A phenylalanine sits on a helix of the target, aspartate kinase from a Chloroflexota bacterium, in a site that extends from that helix to the neighbouring strands. The binder is an 80-residue minibinder that meets this surface with two helices.

Target sequence: MEIRQRVREITVESGWALMKLEGVPDKPGIAAQVFGAVAKAGISVELILQNAGVNKVTDISFTVRQADAAATRRILESLKAAVGARKADSLERLYKVQVVGTGILNDPAYVGQMFKALGEAKVNILAIGTSEVRITCLVREADQSRAKSALNDAFQVGVAG

Starting binder: SKEELKREVKELFRRILAAMQRNAASMDSDDFELAAAILDIIYDASEKAERFSPESEEEVRRLLREAREKFREFLERLRQ

Structure prediction before any mutation:
């Protein structure tokens, strides 16, 4: 009904990695230094996430294409000491699962229904990105088929790959 | 009052979504289960707020209280 009419498509795309730099001092300029180095290497970054930590320490997470994961990991390792980070880490061979629709972020029903469907299907969600027209989840390969089926059933739209 | 309830549901939704986005990479399965439970309550509250009636107002407020309590628990778990 209302929810179905706003969802235009559900997409599932392989080829992603989640990069993480842990225990970074929460100081002005550190994120710019990290993302500046990644950008200088020609690597496209998505789903940038930075959480507030305890004692002015934070984690920086972001996604890159799987093909860029090794190069990005090397950049993060080389920056670790300079920015004072504790650890560089990555989760690789991930899938992006997206619900695409106009105004989808403006109505809690769309986001709620998406995560309810994924939760009932026991999908492990590794990262969440939102924009005006889509909600993106990163999942492991083992979860991507269940995620696709659950969202297709919940919103009754075709899945484009 | 309908507008107030819808605004409260929307605000709580935005807050849990932001917390999930900031912490997804460090959340374990128990954290996601709790987040999913909160989102289910928010969805129910959203549906009932859209179909506002005198009978549903008390239920929406109850759902909001439950969701806020669980959200507080969720935030405590993320602090570690």
């Amino acid at each position: 009904m209302e929810i179905r009419q706003r969802v235009r498509e559900i997409t599932v795309e392989s080829g992603w990695a989640l990069m993480k730099l842990e225990g970074v001092p929460d100081k002005p300029g550190i994120a710019a230094q990290v993302f500046g180095a990644v950008a200088k290497a020609g690597i496209s970054v998505e789903l940038i996430l930075q959480n507030a930590g305890v004692n002015k320490v934070t984690d920086i997470s972001f996604t890159v294409r799987q093909a860029d994961a090794a190069a990005t990991r090397r950049i993060l390792e080389s920056l670790k000491a300079a920015v004072g980070a504790r650890k560089a880490d990555s989760l690789e061979r991930l899938y992006k699962v997206q619900v695409v629709g106009t105004g989808i972020l403006n109505d809690p029903a769309y986001v709620g229904q998406m995560f309810k469907a994924l939760g009932e299907a026991k999908v492990n969600i590794l990262a969440i990105g939102t924009s005006e027209v889509r909600i993106t989840c990163l999942v492991r390969e083992a979860d991507q088929s269940r995620a696709k089926s659950a969202l297709n059933d919940a919103f009754q739209v075709g899945v484009a790959g | 009052s309908k507008e107030e309830l819808k605004r409260e549901v929307k605000e709580l939704f935005r807050r849990i979504l932001a917390a999930m986005q900031r912490n997804a990479a460090s959340m374990d399965s128990d954290d996601f289960e709790l987040a999913a439970a909160i989102l289910d309550i928010i969805y129910d509250a959203s549906e009932k707020a859209e179909r506002f009636s005198p009978e549903s107002e008390e239920e929406v407020r109850r759902l909001l209280r439950e969701a806020r309590e669980k959200f507080r628990e969720f935030l405590e778990r993320l602090r570690q």

That phenylalanine is the target's F115. Binder helix 1 runs from target P108 and V111 toward the strand residues L126 to T130, while helix 2 follows the target helix. Every structure and outcome here is a model's prediction, untested by experiment. Each step makes substitutions in the reference, the best design so far, and is compared with it.

The first step is D40N, in helix 2, where the aspartate forms a salt bridge with target K116. According to the prediction, the variant binds about as well as the reference, which stays. The asparagine finds no lasting partner, suggesting that the salt bridge contributes little.

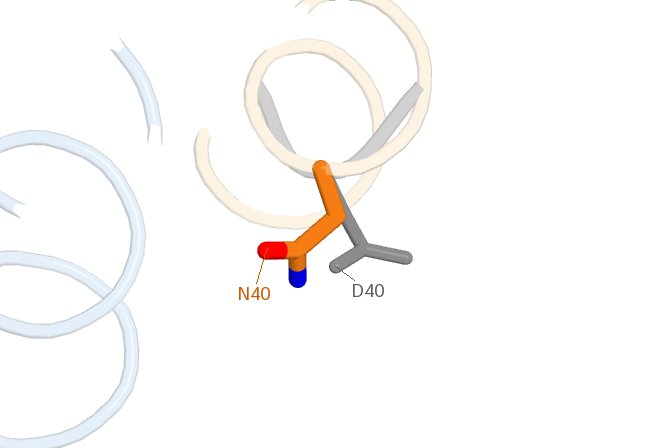
D40N, with the old side chain gray and the new one orange; target residues, blue in these close-ups, are too distant to appear here. Only one of the repeated predictions is pictured each time, with dashes for its possible hydrogen bonds; a bond that most other predictions lack is treated as absent in the text.

D40F replaces the same salt-bridging aspartate with an aromatic ring. Introduced into this binder, it is a large predicted improvement and becomes the reference. The ring lies against target A109, G112, Q113 and K116. Glycine leaves an open patch on the target helix, and covering it probably outweighs both the salt bridge and a backbone hydrogen bond lost between binder A25 and target L126.

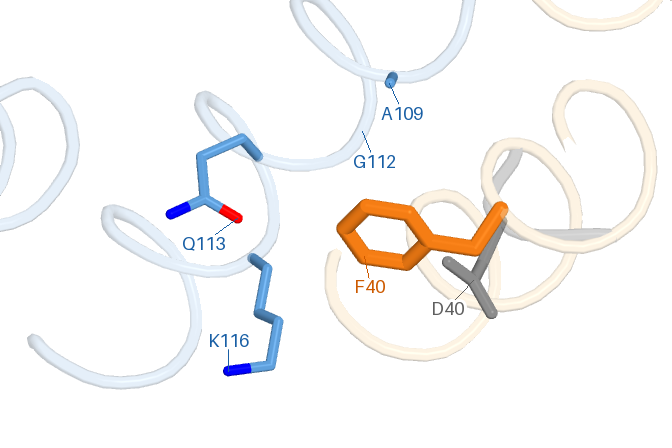
D40F beside target A109, G112, Q113 and K116.

L17V shortens a helix 1 leucine that only grazes target L105 and V111. The computed consequence for complex formation is a large loss, and the model cannot place the variant reliably. Such light contacts hardly explain this; valine's lower helix propensity or poorer packing within the binder may be responsible.

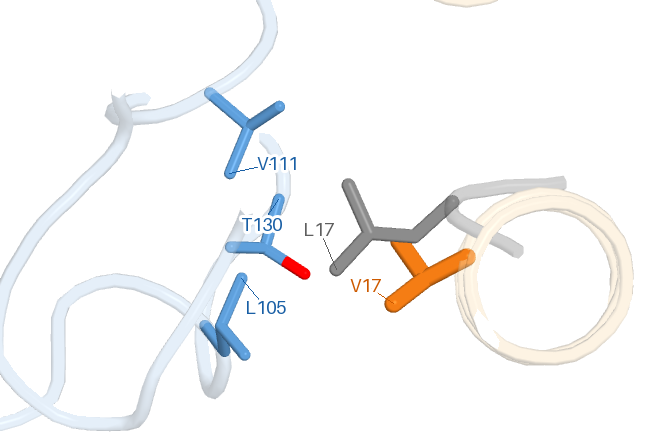
L17V with target L105, V111 and T130.

F13Q changes the helix 1 ring that rests against target L105, D107, P108 and V111. The variant is predicted to bind far worse than the reference. No dependable binding arrangement emerges, plausibly because a polar amide is a poor cover for this largely hydrophobic patch.

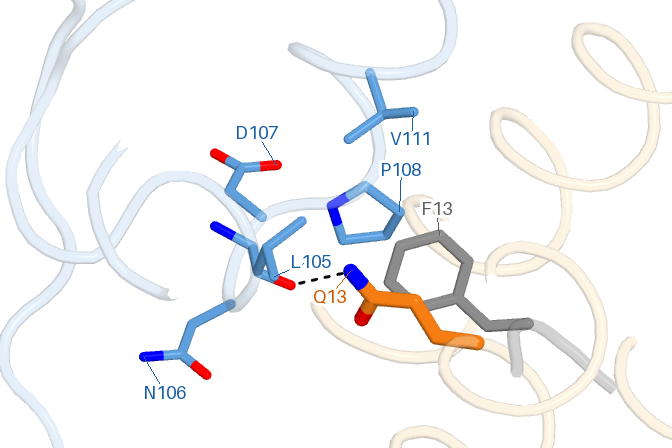
F13Q with target L105, N106, D107, P108 and V111.

I42K puts a charge in helix 2 where isoleucine touches target P108. In the model, this is a major setback for binding. The variant's position on the target is uncertain, so any reason is tentative, but lysine may be ill suited to a nonpolar spot beside proline.

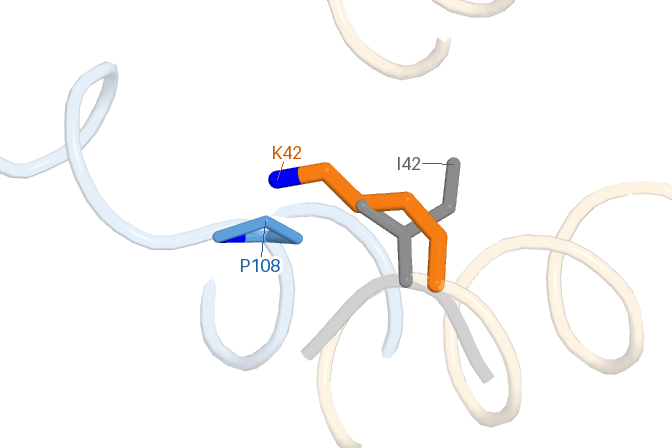
I42K, laid onto the reference pose, near target P108.

Y43M removes the helix 2 ring that contacts target D107 and A109. The expected effect on complex formation is a loss. Methionine keeps A109 and reaches target M1, but leaves D107, and binder A25, S29 and A36 also lose contacts. A flexible chain may seat this end of the helix less well.

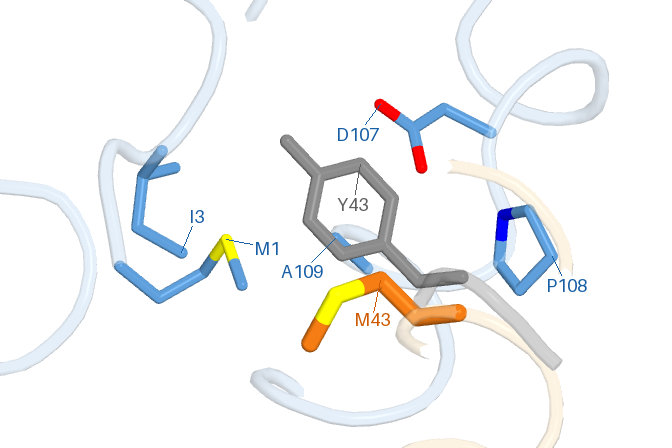
Y43M with target M1, I3, D107, P108 and A109.

A24E+F40Y alters both helices: the alanine touches target A127 and I128, and the phenylalanine covers the patch around target G112. The prediction has this variant binding worse than the reference. The binder shifts, with E24 meeting target L49 and making a backbone hydrogen bond with target N51, while Y40 touches K116 and hydrogen-bonds to E120. Leaving the original nonpolar contacts may be the cost, though neither substitution can be blamed alone.

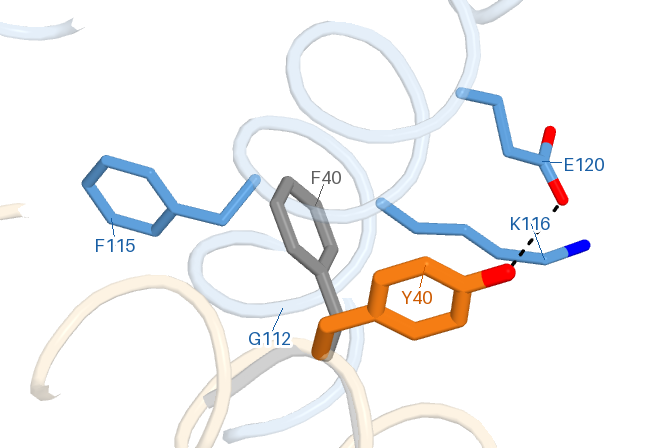
F40Y, from A24E+F40Y, with target G112, F115, K116 and E120.

I42F enlarges the isoleucine beside target P108. In this binder it is a severe predicted setback. The ring still touches P108, but the binder moves, losing contacts with target L126 and G119 while exchanging F32 for L39 against target F115. Hydrophobicity alone seems insufficient here, and shape probably matters too.

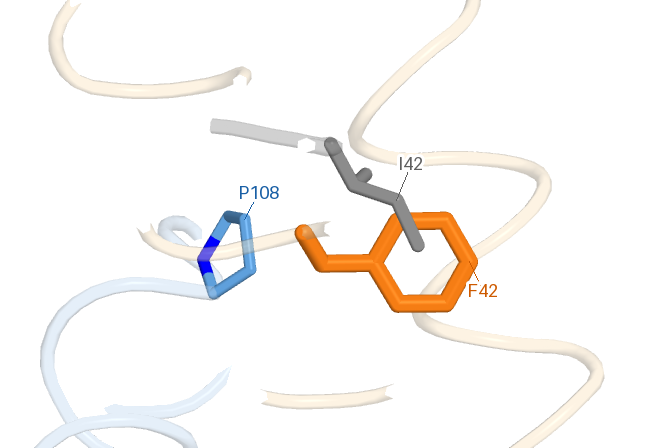
I42F beside target P108.

F13S trims away the ring that covers target L105, D107, P108 and V111. Its modelled consequence for binding is a loss. Serine merely brushes P108, and although binder L39 now reaches that proline, most of the patch is left uncovered. As with glutamine, the missing hydrophobic surface is the likely cause.

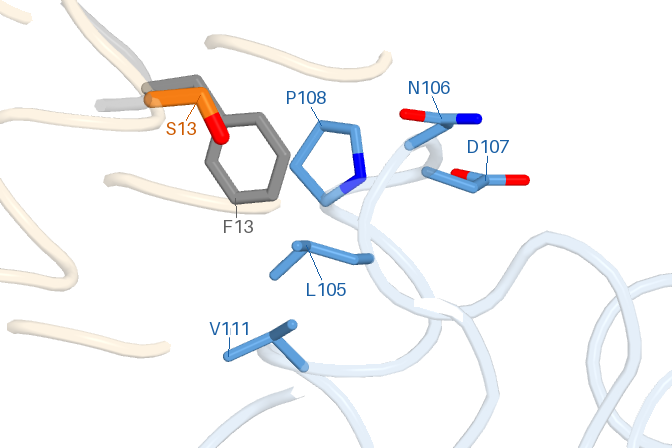
F13S with target L105, N106, D107, P108 and V111.

E33L replaces a helix 2 glutamate that lies against target G119. According to the prediction, the variant binds far better, and it becomes the reference, carrying D40F with it. Leucine contacts both G119 and K116, probably covering the glycine and the lysine's aliphatic stem while removing a negative charge near target E120. Hydrogen bonds also appear from binder S29 to the G119 backbone and from binder Y43 to target R4.

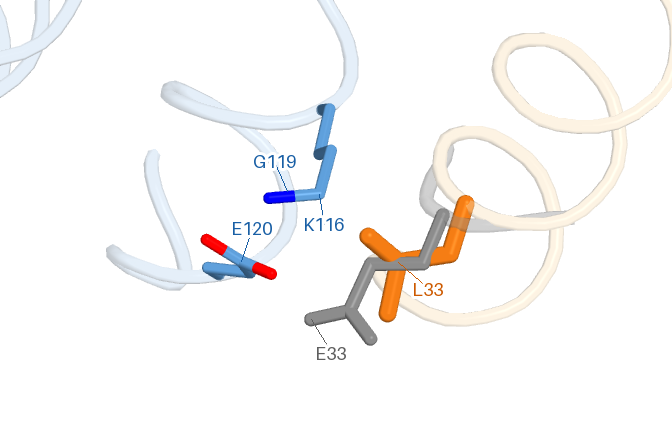
E33L with target K116, G119 and E120.

A36G removes the helix 2 methyl group that sits against target G112 and K116. This is computed to be a large setback for binding. Glycine keeps only a faint contact with G112, and the S29 and Y43 hydrogen bonds disappear. The methyl probably fills a tight space between the helices, and glycine may also loosen the binder's helix.

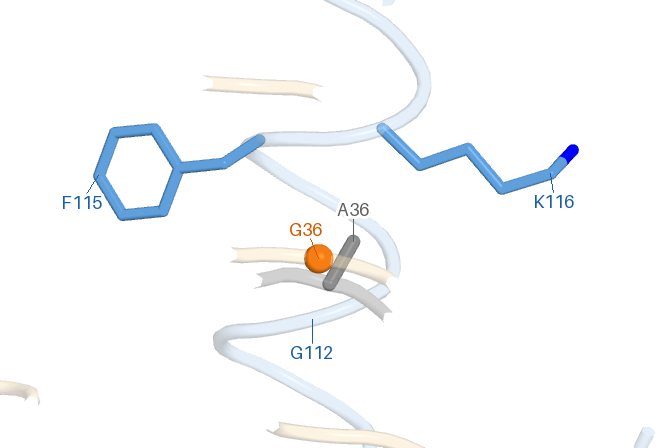
A36G with target G112, F115 and K116.

I42V+Y43F trims two neighbours: the isoleucine on target P108, and the tyrosine that touches A109 and hydrogen-bonds to target R4. The predicted result for complex formation is a loss. V42 retains P108 and F43 contacts D107, P108 and A109, but the R4 bond is gone, as is the one from binder S29 to G119. Either the missing hydroxyl or the smaller side chain at 42 could be responsible.

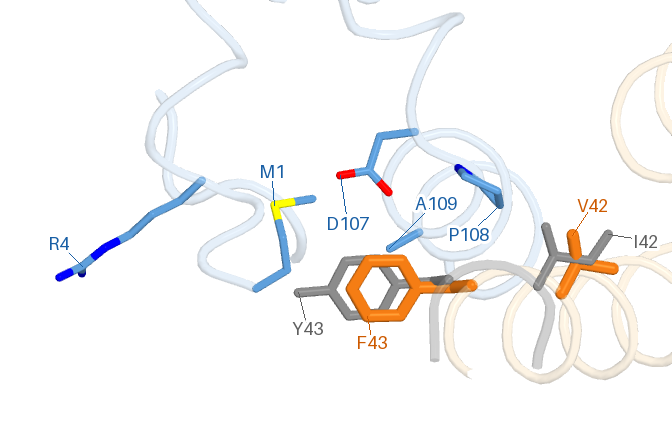
I42V+Y43F with target M1, R4, D107, P108 and A109.

F32Q+Y43H changes the helix 2 phenylalanine that contacts target F115, I125 and I128, along with the tyrosine at target R4 and A109. The variant is predicted to bind better and becomes the reference. Q32 touches G119 and I125 and hydrogen-bonds to the target backbone at G119 and V123, while H43 keeps A109 and hydrogen-bonds to D107. Both seem to supply well-placed polar partners, but their contributions cannot be separated.

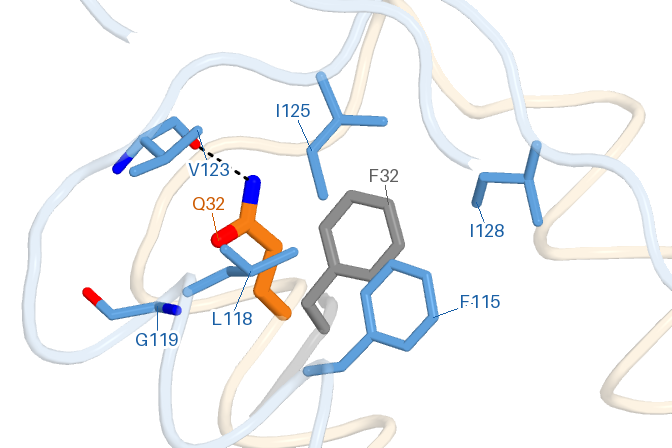
F32Q, from F32Q+Y43H, with target F115, L118, G119, V123, I125 and I128.

R22L replaces a helix 1 arginine that leans on target N51. In the model it is a neutral change for binding, so the reference stays. Leucine only skims target Q50 and N51, suggesting that this position is peripheral.

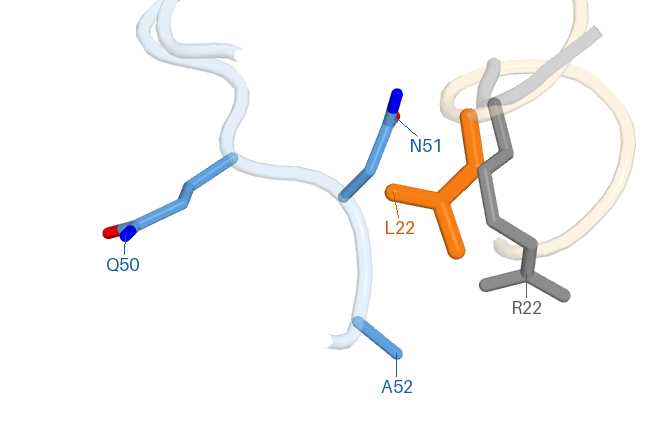
R22L with target Q50, N51 and A52.

A24L+S29D enlarges the alanine at target A127 and I128 and charges the helix 2 serine at target G119 and K122. The computed consequence for binding is a loss. L24 additionally reaches F115 and I125, and D29 forms a salt bridge with K122. However, binder Q21 and Q32 trade their hydrogen bonds with T130 and G119 for others, and binder F13 leaves V111. Either substitution may disturb the fit more than the added contacts repay.

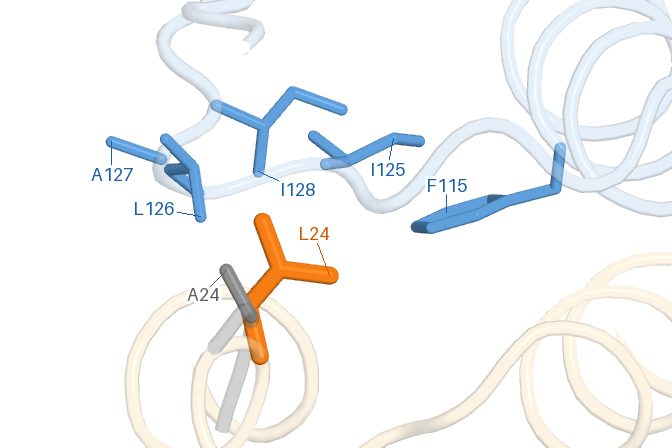
A24L, from A24L+S29D, with target F115, I125, L126, A127 and I128.

I42K returns on the current reference, whose isoleucine still touches target P108. The prediction is binding far worse than the reference. Lysine keeps the P108 contact, but binder F13 loses V111, A24 loses I128 and Q32 loses its bond to G119. These distant changes suggest that I42 helps set how both helices sit.

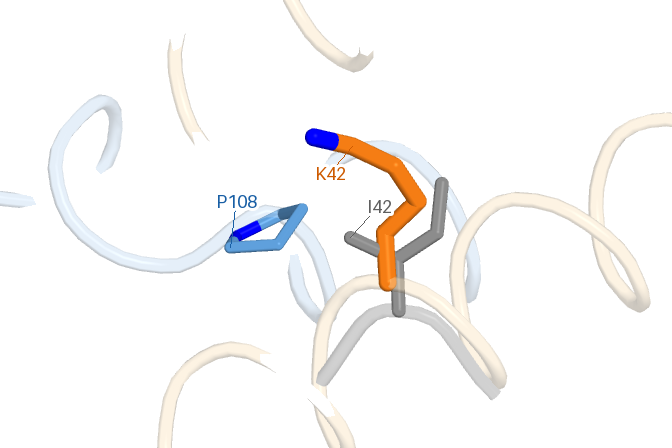
I42K beside target P108.

The best design overall is F32Q+E33L+D40F+Y43H. It is predicted to bind far better than the start, and its interface is modelled with confidence.

Final binder: SKEELKREVKELFRRILAAMQRNAASMDSDDQLLAAAILFIIHDASEKAERFSPESEEEVRRLLREAREKFREFLERLRQ

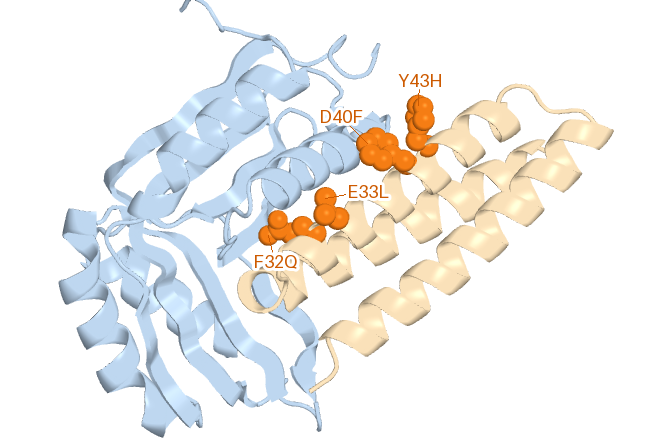
The final complex, with the target pale blue, the binder pale orange and the substituted side chains as orange spheres.

The predictions favor close nonpolar coverage of the target helix, especially around G112 and G119. On the binder, that means phenylalanine at 40, leucine at 33 and alanine at 36. Around target L105, P108 and V111, they favor keeping binder F13, L17 and I42. Polar groups appear useful where they have a definite partner: Q32 at the target's G119 and V123 backbone and H43 at D107, supported only as a pair. Binder M20 on F115, A24 on A127 and I128, and Q21 bonded to T130 complete the modelled site, while position 22 tolerates leucine.

The predictions argue against polar residues at 13, valine at 17, glycine at 36, lysine or phenylalanine at 42, and methionine at 43. Larger residues at 24 also fare worse, though they appear only in pairs. Salt bridges to target K116 or K122 show no clear predicted benefit, and K116 seems better treated as a surface to cover.